# An antibody Fv against interleukin-12 receptor subunit beta-1

Target, a fibronectin type-III domain of the human protein: TPHHVSVKNHSLDSVSVDWAPSLLSTCPGVLKEYVVRCRDEDSKQVSEHPVQPTETQVTLSGLRAGVAYTVQVRADTAWLRGVWSQPQRFSIEVQ

Starting Fv: VH: EVQLVQSGAEVKKPGSSVKVSCKASGYTFTDYDISWVRQAPGQGLEWMGEILFFVDYAYYAQKFQGRVTITADESTSTAYMELSSLRSEDTAVYYCARDGTTGSTALAYWGQGTLVTVSS VL: NFMLTQPHSVSESPGKTVTISCTRSSGSIRSLGVQWYQQRPGSAPTTVIYRYSERPSGVPDRFSGSIDSSSNSASLTISGLKTEDEADYYCQSTPSINFEAVFGGGTKLTVL

Folding the sequences together gives this model.
Amino acid sequence: TPHHVSVKNHSLDSVSVDWAPSLLSTCPGVLKEYVVRCRDEDSKQVSEHPVQPTETQVTLSGLRAGVAYTVQVRADTAWLRGVWSQPQRFSIEVQ
Amino acid sequence: EVQLVQSGAEVKKPGSSVKVSCKASGYTFTDYDISWVRQAPGQGLEWMGEILFFVDYAYYAQKFQGRVTITADESTSTAYMELSSLRSEDTAVYYCARDGTTGSTALAYWGQGTLVTVSS
Amino acid sequence: NFMLTQPHSVSESPGKTVTISCTRSSGSIRSLGVQWYQQRPGSAPTTVIYRYSERPSGVPDRFSGSIDSSSNSASLTISGLKTEDEADYYCQSTPSINFEAVFGGGTKLTVL
């Protein structure tokens, strides 16, 4: 399970999400991918973003200012889906 | 039609706990989040906490951290709020409320309220 | 956290217009929307304004909401007052730091 998920502002409509590498990343070929999911808490729309197993960061774009979001990260192998991280809530400040 | 039906009034002694239920109907229970709000007699509204079903996680107002537990049972479409170590100041009407499709901070549908009276 | 300050009571005659203010003590009033709730005696609250100025279906267009960033406040305006508008009104704002919703102290509207 990915941990130390953090969210930082990137632009007026985007954020950078980063996390500590899964221990599976130390075993060649075991980690298939990370999946980042983000829920717009107003519209209830969910997006999922697969991320290469060598990466621990993704930029989420097209976000609306003044809206709450919840983000989680999961590490998957070829045969098992991992457990979602503890959720992180964030918003982009209205200018 | 969205409905939130709460359990009946309760009378409790100081130091005890109360668990209020909130049965939802008219929508897919896990698509929306449930908040709990209380109102002491003659007073205003006070947010206690919420459960976000999509991530299966509950958040609590700092004032109530450690005394309140918010849970749910998907099979019965019922949310619960349990408040422990009751004091006379906890006498209030307790409401559950569901958010709306246009704002997670907006409480679009409200239960009828449950009066909890704490007296010795 | 912060406080939302509302007048304790307001009164006005039928057919007239009333404005109820809601001032946020710290952090921006623009953070995560402002909602307004109407509560008649003995009843659960109902939403009359969400997200600053939006009306739920079924709420008359004589209810309107606005914000003023310079005074860090929100306002509920009710025009064409009817006796059925007599109720308590609460504003609500949510801080972006911890997402703990805050309600104003409430305003009793009397329609004379």
């Amino acid at each position: 399970t990915p941990h130390h998920v953090s969210v930082k502002n990137h632009s007026l409509d985007s954020v950078s999400v980063d996390w500590a590498p899964s221990l599976l990343s130390t075993c060649p070929g075991v980690l298939k991918e990370y999946v980042v999911r983000c829920r717009d808490e107003d519209s209830k729309q969910v997006s999922e973003h697969p991320v290469q197993p060598t990466e621990t960061q993704v930029t989420l774009s097209g976000l609306r200012a003044g809206v709450a979001y919840t983000v989680q990260v999961r590490a998957d192998t070829a045969w098992l889906r991992g457990v979602w991280s503890q959720p992180q809530r964030f918003s982009i400040e209205v200018q | 039609e969205v409905q939130l039906v709460q359990s009946g009034a309760e009378v409790k002694k100081p130091g005890s706990s109360v668990k209020v239920s909130c049965k939802a109907s008219g929508y897919t229970f896990t698509d929306y989040d449930i908040s709990w709000v209380r109102q002491a007699p003659g007073q205003g509204l006070e947010w206690m906490g919420e459960i976000l079903f999509f991530v299966d996680y509950a958040y609590y107002a700092q004032k109530f951290q450690g005394r309140v537990t918010i849970t749910a049972d998907e099979s019965t479409s019922t949310a619960y709020m349990e408040l422990s170590s009751l004091r006379s100041e906890d006498t209030a009407v307790y409401y559950c409320a569901r958010d709306g499709t246009t704002g997670s901070t907006a409480l679009a549908y409200w239960g009828q309220g449950t009066l909890v009276t704490v007296s010795s | 956290n912060f406080m939302l300050t509302q007048p304790h009571s307001v009164s006005e005659s039928p057919g007239k217009t009333v404005t109820i203010s809601c001032t946020r003590s710290s952090g921006s009033i623009r953070s995560l929307g402002v909602q307004w709730y109407q509560q008649r005696p003995g009843s659960a609250p109902t939403t009359v304004i969400y997200r600053y100025s939006e009306r739920p279906s079924g709420v008359p267009d004589r209810f309107s909401g606005s914000i003023d960033s310079s005074s860090n406040s929100a306002s509920l305006t009710i025009s064409g007052l009817k006796t059925e508008d007599e109720a308590d009104y609460y504003c609500q704002s949510t801080p972006s730091i911890n997402f703990e919703a805050v309600f104003g102290g409430g305003t009793k509207l009397t329609v004379l």

Numbering is sequential along each chain and follows no antibody scheme. Binder residues are labelled VH or VL, and all others belong to the target.

The site had a charged patch (Arg37, Arg39, Glu41, Asp42 and Lys44, beside Val46) facing mainly VH. CDR-H2 also covered Gln72, Gln86, Pro87 and Arg89, while VL met the more hydrophobic Val67, Ala68, Phe90 and Val94.

All structures and effects on binding were computed rather than measured, reflecting how a structure prediction model judged the interface. Each design was built on the best one so far, called the baseline.

## The charged patch and its surroundings

Design 1 changed VH phenylalanine 54 to tyrosine, VH serine 104 to arginine, VL leucine 32 to phenylalanine and VL arginine 51 to asparagine. The original phenylalanine lay against Arg37, Arg39 and Val46, and the leucine against Val67 and Ala68, while the serine and arginine both bonded to Asp42. Introducing these substitutions was predicted to lower binding sharply. No reliable pose emerged, so the cause could not be located.

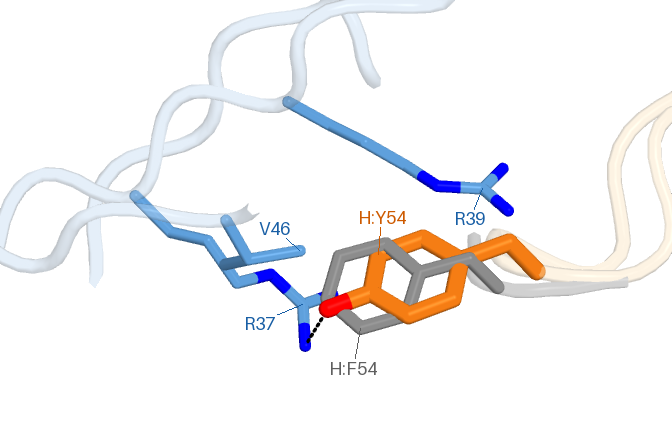
VH phenylalanine 54 to tyrosine, with the old side chain gray, the new one orange, and target Arg37, Arg39 and Val46 blue. Only one of the repeated predictions is pictured each time, with dashes for its possible hydrogen bonds; the discussion ignores those that don't recur across predictions.

Design 2 changed VH tyrosine 57 to tryptophan, VH serine 104 to lysine, VL arginine 30 to isoleucine and VL phenylalanine 99 to valine. The old residues touched, respectively, Gln86 and Pro87; Glu41 and Asp42; Val94; and Ala68, Arg89 and Phe90. Against the baseline, computed affinity fell steeply, and the pose was again uncertain. Both designs put a long cation at VH 104, which may have fitted poorly despite the nearby acids, but neither isolated it.

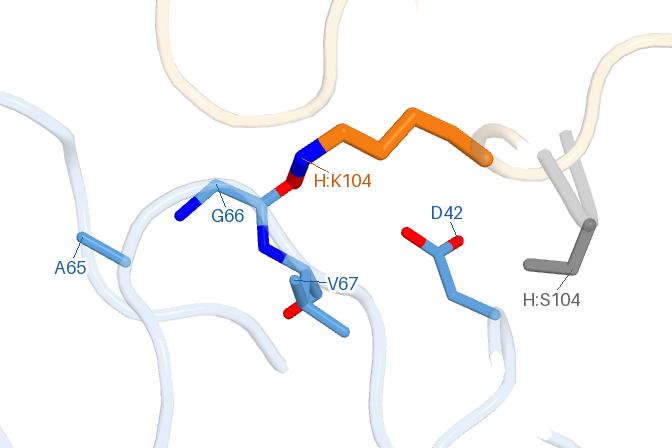
VH serine 104 to lysine near Asp42, Ala65, Gly66 and Val67, with the old binder overlaid on the new pose.

Design 3 changed VH aspartate 33 to asparagine and VL serine 31 to glutamine. The aspartate formed salt bridges with Arg39 and Lys44 but sat close to Glu41, and the serine grazed Gly66. Under this pair, the modelled interface became stronger, and both were kept. VH Asn33 hydrogen-bonded to Glu41, while VL Gln31 only brushed Gly66 and Val94. Relieving repulsion between the acids plausibly outweighed the lost salt bridges, although neither substitution was tried alone.

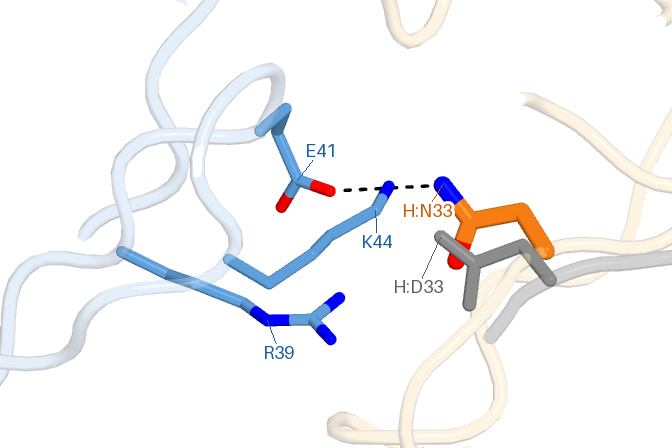
VH aspartate 33 to asparagine, with Arg39, Glu41 and Lys44.

Design 4 changed VH threonine 30 to glutamate, VH tyrosine 57 to leucine, VL arginine 30 to tryptophan and VL phenylalanine 99 to arginine. The threonine had skimmed Arg39, and the arginine Val94 and Gln95. The tyrosine had rested on Gln86 and Pro87, and the phenylalanine on Ala68, Arg89 and Phe90. On this prediction, the set made binding far weaker. With no dependable pose, the loss of both rings and repulsion from Arg89 were only possible explanations.

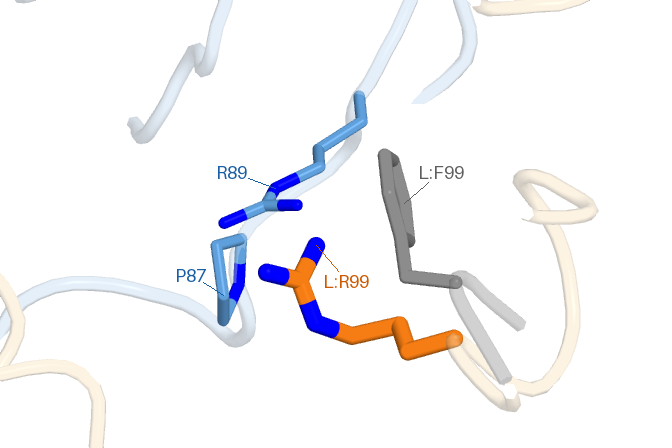
VL phenylalanine 99 to arginine near Pro87 and Arg89, with the old binder overlaid on the new pose.

Design 5 changed VH phenylalanine 54 to methionine, VH tyrosine 57 to threonine, VH glycine 100 to histidine and VH threonine 101 to aspartate. The rings had covered Arg37, Arg39, Val46, Gln86 and Pro87, while the CDR-H3 pair lightly touched the stretch from Asp42 to Lys44. This variant was predicted to bind much worse. The pose shifted, with VH Met54 lying on Arg39, Glu41 and Lys44. VH Thr57 still bonded to Gln86, but neither new CDR-H3 residue held a contact. CDR-H1 also lost contacts with the charged patch, which probably contributed.

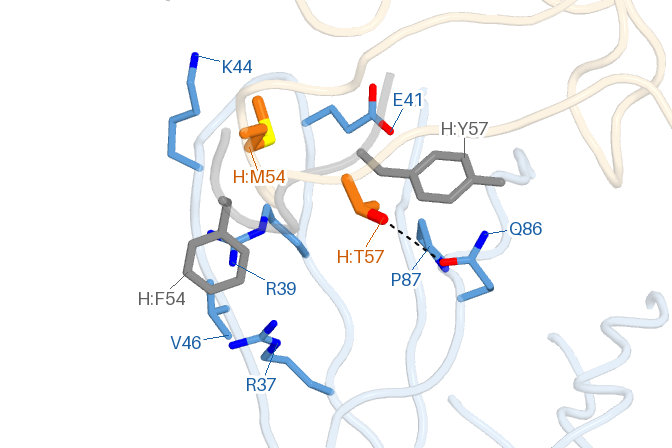
VH phenylalanine 54 to methionine and VH tyrosine 57 to threonine, with Arg37, Arg39, Glu41, Lys44, Gln86 and Pro87.

## The VL edge and CDR-H3

Design 6 changed VL serine 96 to leucine, at a position that just reached Ser91. The variant was expected to bind less tightly than the baseline. The leucine pressed against Glu93 and VL Arg30 engaged Gln95, but VL Leu32 left Gly66 and Val67, and VL Arg51 lost its bond to the Gly66 backbone. The added bulk may have levered VL away from that loop.

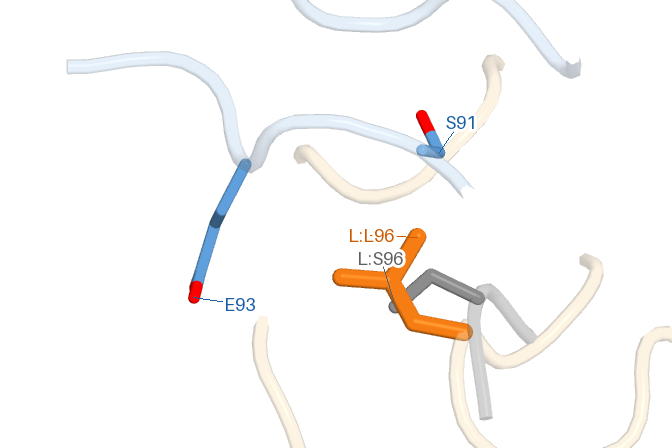
VL serine 96 to leucine, with Ser91 and Glu93.

Design 7 changed VH glycine 100 to asparagine and VH glycine 103 to serine. Both glycines grazed Asp42, and the first also Lys44. Introducing the pair raised predicted binding slightly, and it joined the baseline. Neither new residue made a firm contact. Elsewhere, VH Ser104 bonded to Glu41 and VL Gln31 to the Val94 backbone, while VH Asn33 released Glu41 and VH Asp99 released Lys44. Replacing flexible glycines may have steadied the loop.

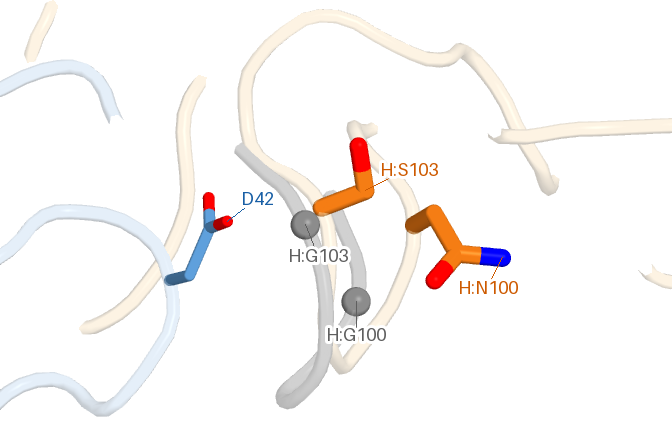
VH glycine 100 to asparagine and VH glycine 103 to serine, with Asp42.

## The CDR-H2 face and the VL hydrophobic contacts

Design 8 changed only VH phenylalanine 54 to methionine, replacing the ring that spanned Arg37, Arg39 and Val46. Relative to the baseline, predicted affinity dropped. Methionine reached only Arg39, and the hydrogen bonds from VH Asp31 to Arg39 and VH Tyr57 to Gln86 disappeared. A flat ring probably covered the arginines and valine better than a narrow, flexible chain could.

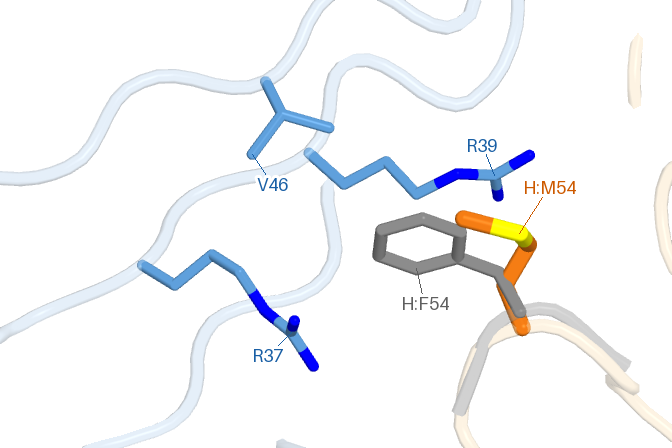
VH phenylalanine 54 to methionine, with Arg37, Arg39 and Val46.

Design 9 changed VH valine 55 to tyrosine and VH tyrosine 57 to serine. The valine nestled against Thr70, Gln72 and Pro87, and the old tyrosine lay over Pro87 and bonded to Gln86. Under these substitutions, the computed interface weakened. VH Tyr55 added hydrogen bonds to Glu41 and Thr70, while VH Ser57 kept only Pro87. The pose moved, separating VH Tyr32 from Lys44 and VH Phe54 from Arg37, which apparently cost more than the new bonds returned.

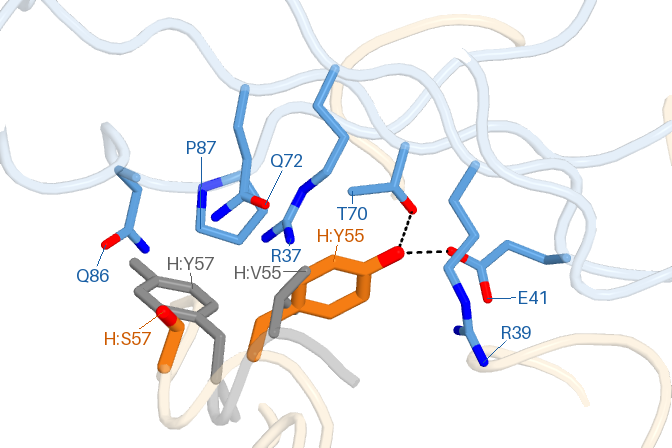
VH valine 55 to tyrosine and VH tyrosine 57 to serine, with Glu41, Thr70, Gln72, Gln86 and Pro87.

Design 10 changed VL leucine 32 to aspartate, where the leucine had leaned on Val67 and Ala68. On this prediction, the substitution made binding far weaker. The aspartate found no lasting partner, and neighbouring VL Gln31 lost Val94. A short, charged side chain was probably ill suited to this nonpolar surface, which offered nothing in exchange for shedding water.

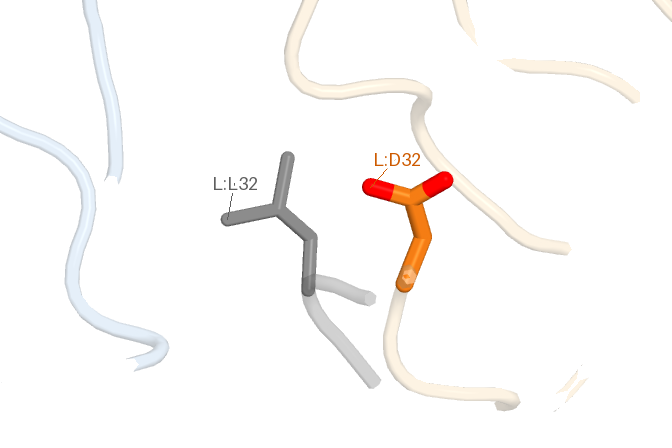
VL leucine 32 to aspartate, with the old binder overlaid on the new pose and no target residue near enough to draw.

Design 11 changed VH leucine 52 to glutamate, VH phenylalanine 54 to tyrosine, VL leucine 32 to glutamine and VL arginine 51 to histidine. In order, the old residues contacted Arg89; Arg37, Arg39 and Val46; Val67 and Ala68; and Asp42. The variant was predicted to bind about as well as the baseline and was not adopted. VH Glu52 formed salt bridges with Arg39 and Arg89, though close to Glu41, and VH Tyr54 preserved the ring contacts. Both new VL residues disengaged. Gains in VH may have offset those losses, and neutral glutamine may have been less costly than aspartate at VL 32.

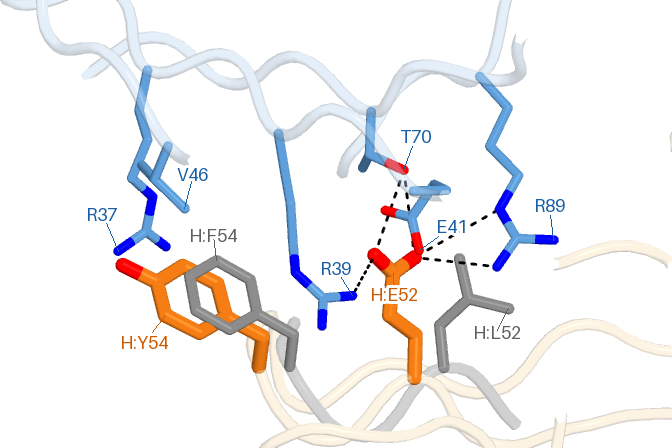
VH leucine 52 to glutamate and VH phenylalanine 54 to tyrosine, with Arg37, Arg39, Glu41, Val46, Thr70 and Arg89.

Design 12 changed VH tyrosine 32 to glycine, VH threonine 101 to glutamate, VL glutamine 31 to phenylalanine and VL phenylalanine 99 to serine. The tyrosine had rested on Lys44, and the threonine brushed Asp42 and Lys44. The glutamine had held Glu93 and Val94, and the phenylalanine Ala68, Arg89 and Phe90. The variant was expected to bind far less tightly. VH Gly32 lost contact, VH Glu101 stayed peripheral, VL Phe31 exchanged Val94 for Ser91, and VL Ser99 retained only Arg89. Lost aromatic packing was a likely cause, though not an isolated one.

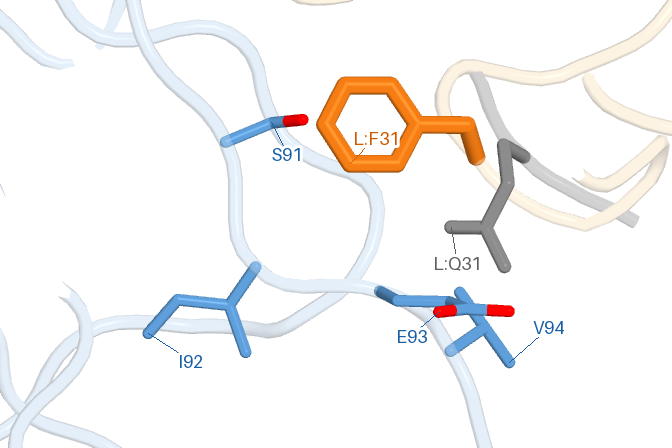
VL glutamine 31 to phenylalanine, with Ser91, Ile92, Glu93 and Val94.

## The Asp42 rim, CDR-H2 and neighbouring positions

Design 13 changed VH valine 55 to proline, VH threonine 102 to aspartate, VL serine 53 to aspartate and VL proline 95 to serine. The valine touched Thr70, Gln72 and Pro87, the threonine skimmed Asp42, and the VL pair had no regular partners. Introducing them left predicted binding about level, so the baseline stood. VH Pro55 reproduced the valine's packing, suggesting that another compact nonpolar residue could fit there. The other positions stayed marginal or out of contact.

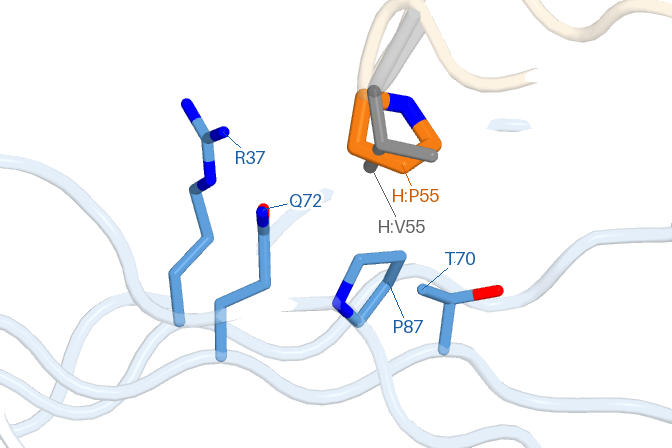
VH valine 55 to proline, with Arg37, Thr70, Gln72 and Pro87.

Design 14 changed VH threonine 102 to aspartate alone, at the same glancing contact with Asp42. Computed affinity rose slightly over the baseline, and the substitution was kept. The aspartate still only grazed Asp42. However, VH Asn33 regained Glu41, VH Asp99 regained Lys44, and VH Ser104 moved its hydrogen bond from Glu41 to Asp42. The benefit therefore seemed indirect, perhaps from a reseating of CDR-H3.

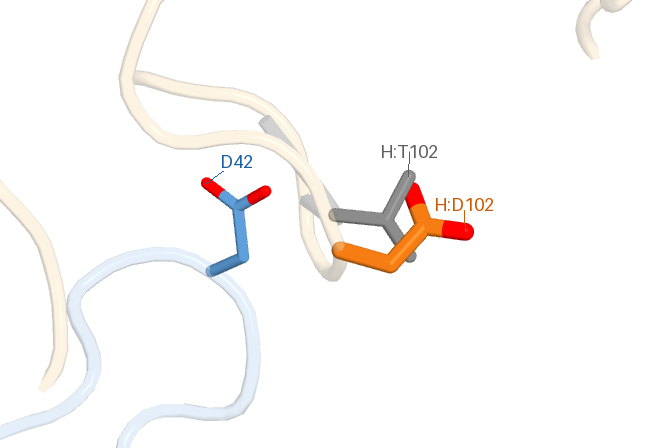
VH threonine 102 to aspartate, with Asp42.

Design 15 changed VH phenylalanine 54 to methionine and VH threonine 101 to aspartate. The ring had covered Arg37, Arg39 and Val46, and the threonine just reached Asp42 and Lys44. Under this pair, the modelled interface became weaker. Methionine again held only Arg39, the aspartate stayed peripheral, and VH Asn33 lost Glu41. Given design 8, the missing ring was the likelier cause.

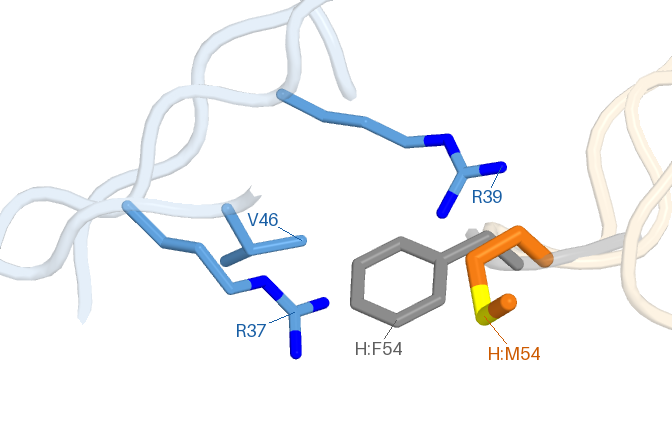
VH phenylalanine 54 to methionine beside Arg37, Arg39 and Val46.

Design 16 changed VH phenylalanine 53 to leucine, VL valine 34 to leucine, VL serine 53 to asparagine and VL proline 95 to aspartate. None of the old residues consistently touched the target. On this prediction, the set made binding stronger, and all four were carried forward. The replacements also stayed out of contact, and the one addition was VL Leu32 reaching Gly66. Better loop support was conceivable, but the contacts did not explain the gain.

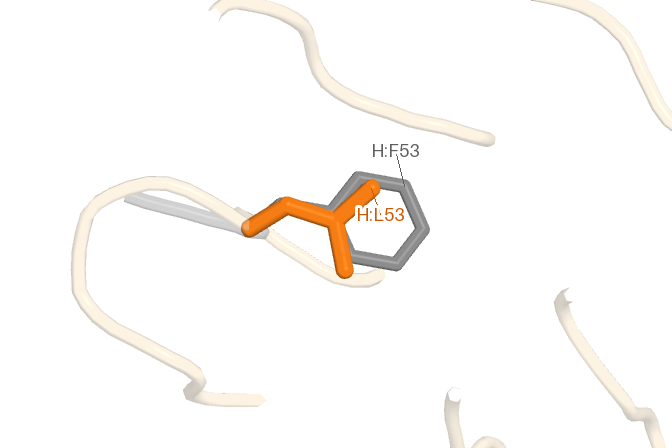
VH phenylalanine 53 to leucine, with no target residue near enough to draw.

Design 17 changed VH phenylalanine 54 to tryptophan and VH tyrosine 59 to glutamate. The phenylalanine lay across Arg37, Arg39 and Val46, while the tyrosine leaned on Arg89 and bonded to the Pro87 backbone. The variant was predicted to bind about as well, leaving the baseline unchanged. Tryptophan kept the ring contacts, reached Thr70 and hydrogen-bonded to Glu41. Glutamate traded the Pro87 bond for a salt bridge with Arg89. Each substitution may have been neutral, or their effects may have cancelled.

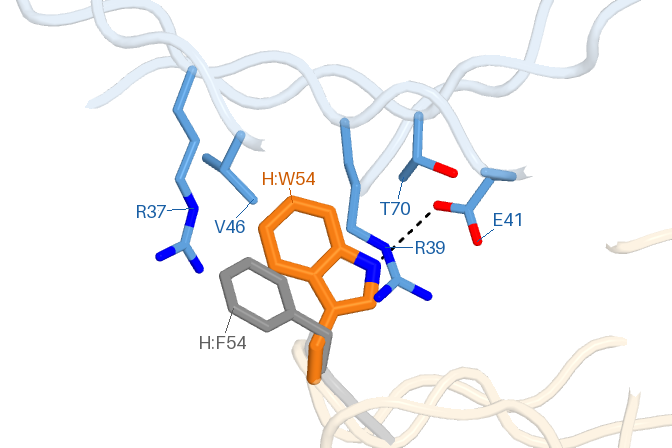
VH phenylalanine 54 to tryptophan, with Arg37, Arg39, Glu41, Val46 and Thr70.

Design 18 changed VH phenylalanine 54 to glutamine and VH valine 55 to threonine. The first had covered Arg37, Arg39 and Val46, and the second Thr70, Gln72 and Pro87. The variant was expected to bind less tightly than the baseline. Glutamine hydrogen-bonded to Arg39 but lost the ring's other partners, and threonine kept only Pro87. New polar contacts apparently could not replace the broader packing.

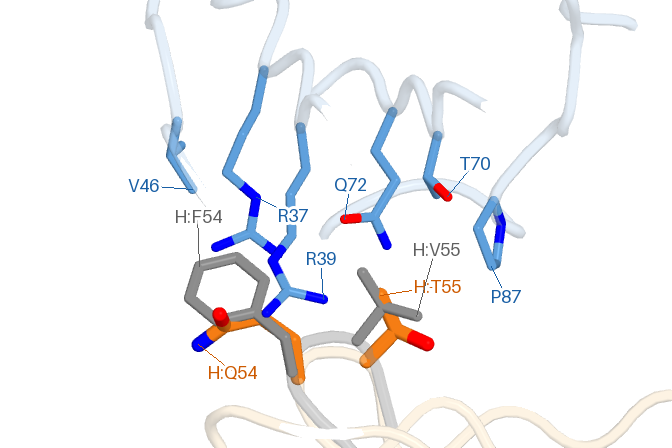
VH phenylalanine 54 to glutamine and VH valine 55 to threonine, with Arg37, Arg39, Val46, Thr70, Gln72 and Pro87.

## The whole interface

Design 16 was the best overall, with a confidently modelled interface and far better predicted binding than the start. It carried VH Asn33, Leu53, Asn100, Asp102 and Ser103, together with VL Gln31, Leu34, Asn53 and Asp95.

Its sequence: VH: EVQLVQSGAEVKKPGSSVKVSCKASGYTFTDYNISWVRQAPGQGLEWMGEILLFVDYAYYAQKFQGRVTITADESTSTAYMELSSLRSEDTAVYYCARDNTDSSTALAYWGQGTLVTVSS VL: NFMLTQPHSVSESPGKTVTISCTRSSGSIRQLGLQWYQQRPGSAPTTVIYRYNERPSGVPDRFSGSIDSSSNSASLTISGLKTEDEADYYCQSTDSINFEAVFGGGTKLTVL

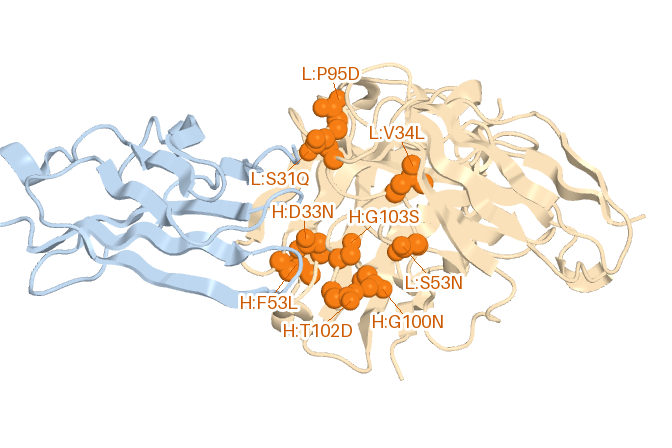
The final complex, with the target pale blue, the binder pale orange and the side chains that differ from the start as orange spheres.

The predictions favored an aromatic ring at VH 54 across Arg37, Arg39 and Val46. Tyrosine and tryptophan each preserved that packing in a design that matched its baseline. Beside it, the preferred arrangement had a compact nonpolar residue at VH 55 and tyrosine at VH 57 over Gln86 and Pro87. VL Leu32 supplied hydrophobic contact with Val67 and Ala68. The rings of VL Phe99, on Ala68, Arg89 and Phe90, and VH Tyr32, on Lys44, also appeared worth keeping, although they were only replaced in groups.

At the charged patch, the predictions favored neutral hydrogen-bonding side chains, VH Asn33 and VH Ser104, facing Glu41 and Asp42. The best design also paired VH Asp99 with Lys44 and VH Glu50 with Arg89. Its gains came from designs that left the main packing residues in place and adjusted polar or supporting positions.

The predictions most directly disfavored methionine at VH 54, aspartate at VL 32 and leucine at VL 96. On evidence from combinations only, they also argued against long cations at VH 104 and against removing several interface rings at once.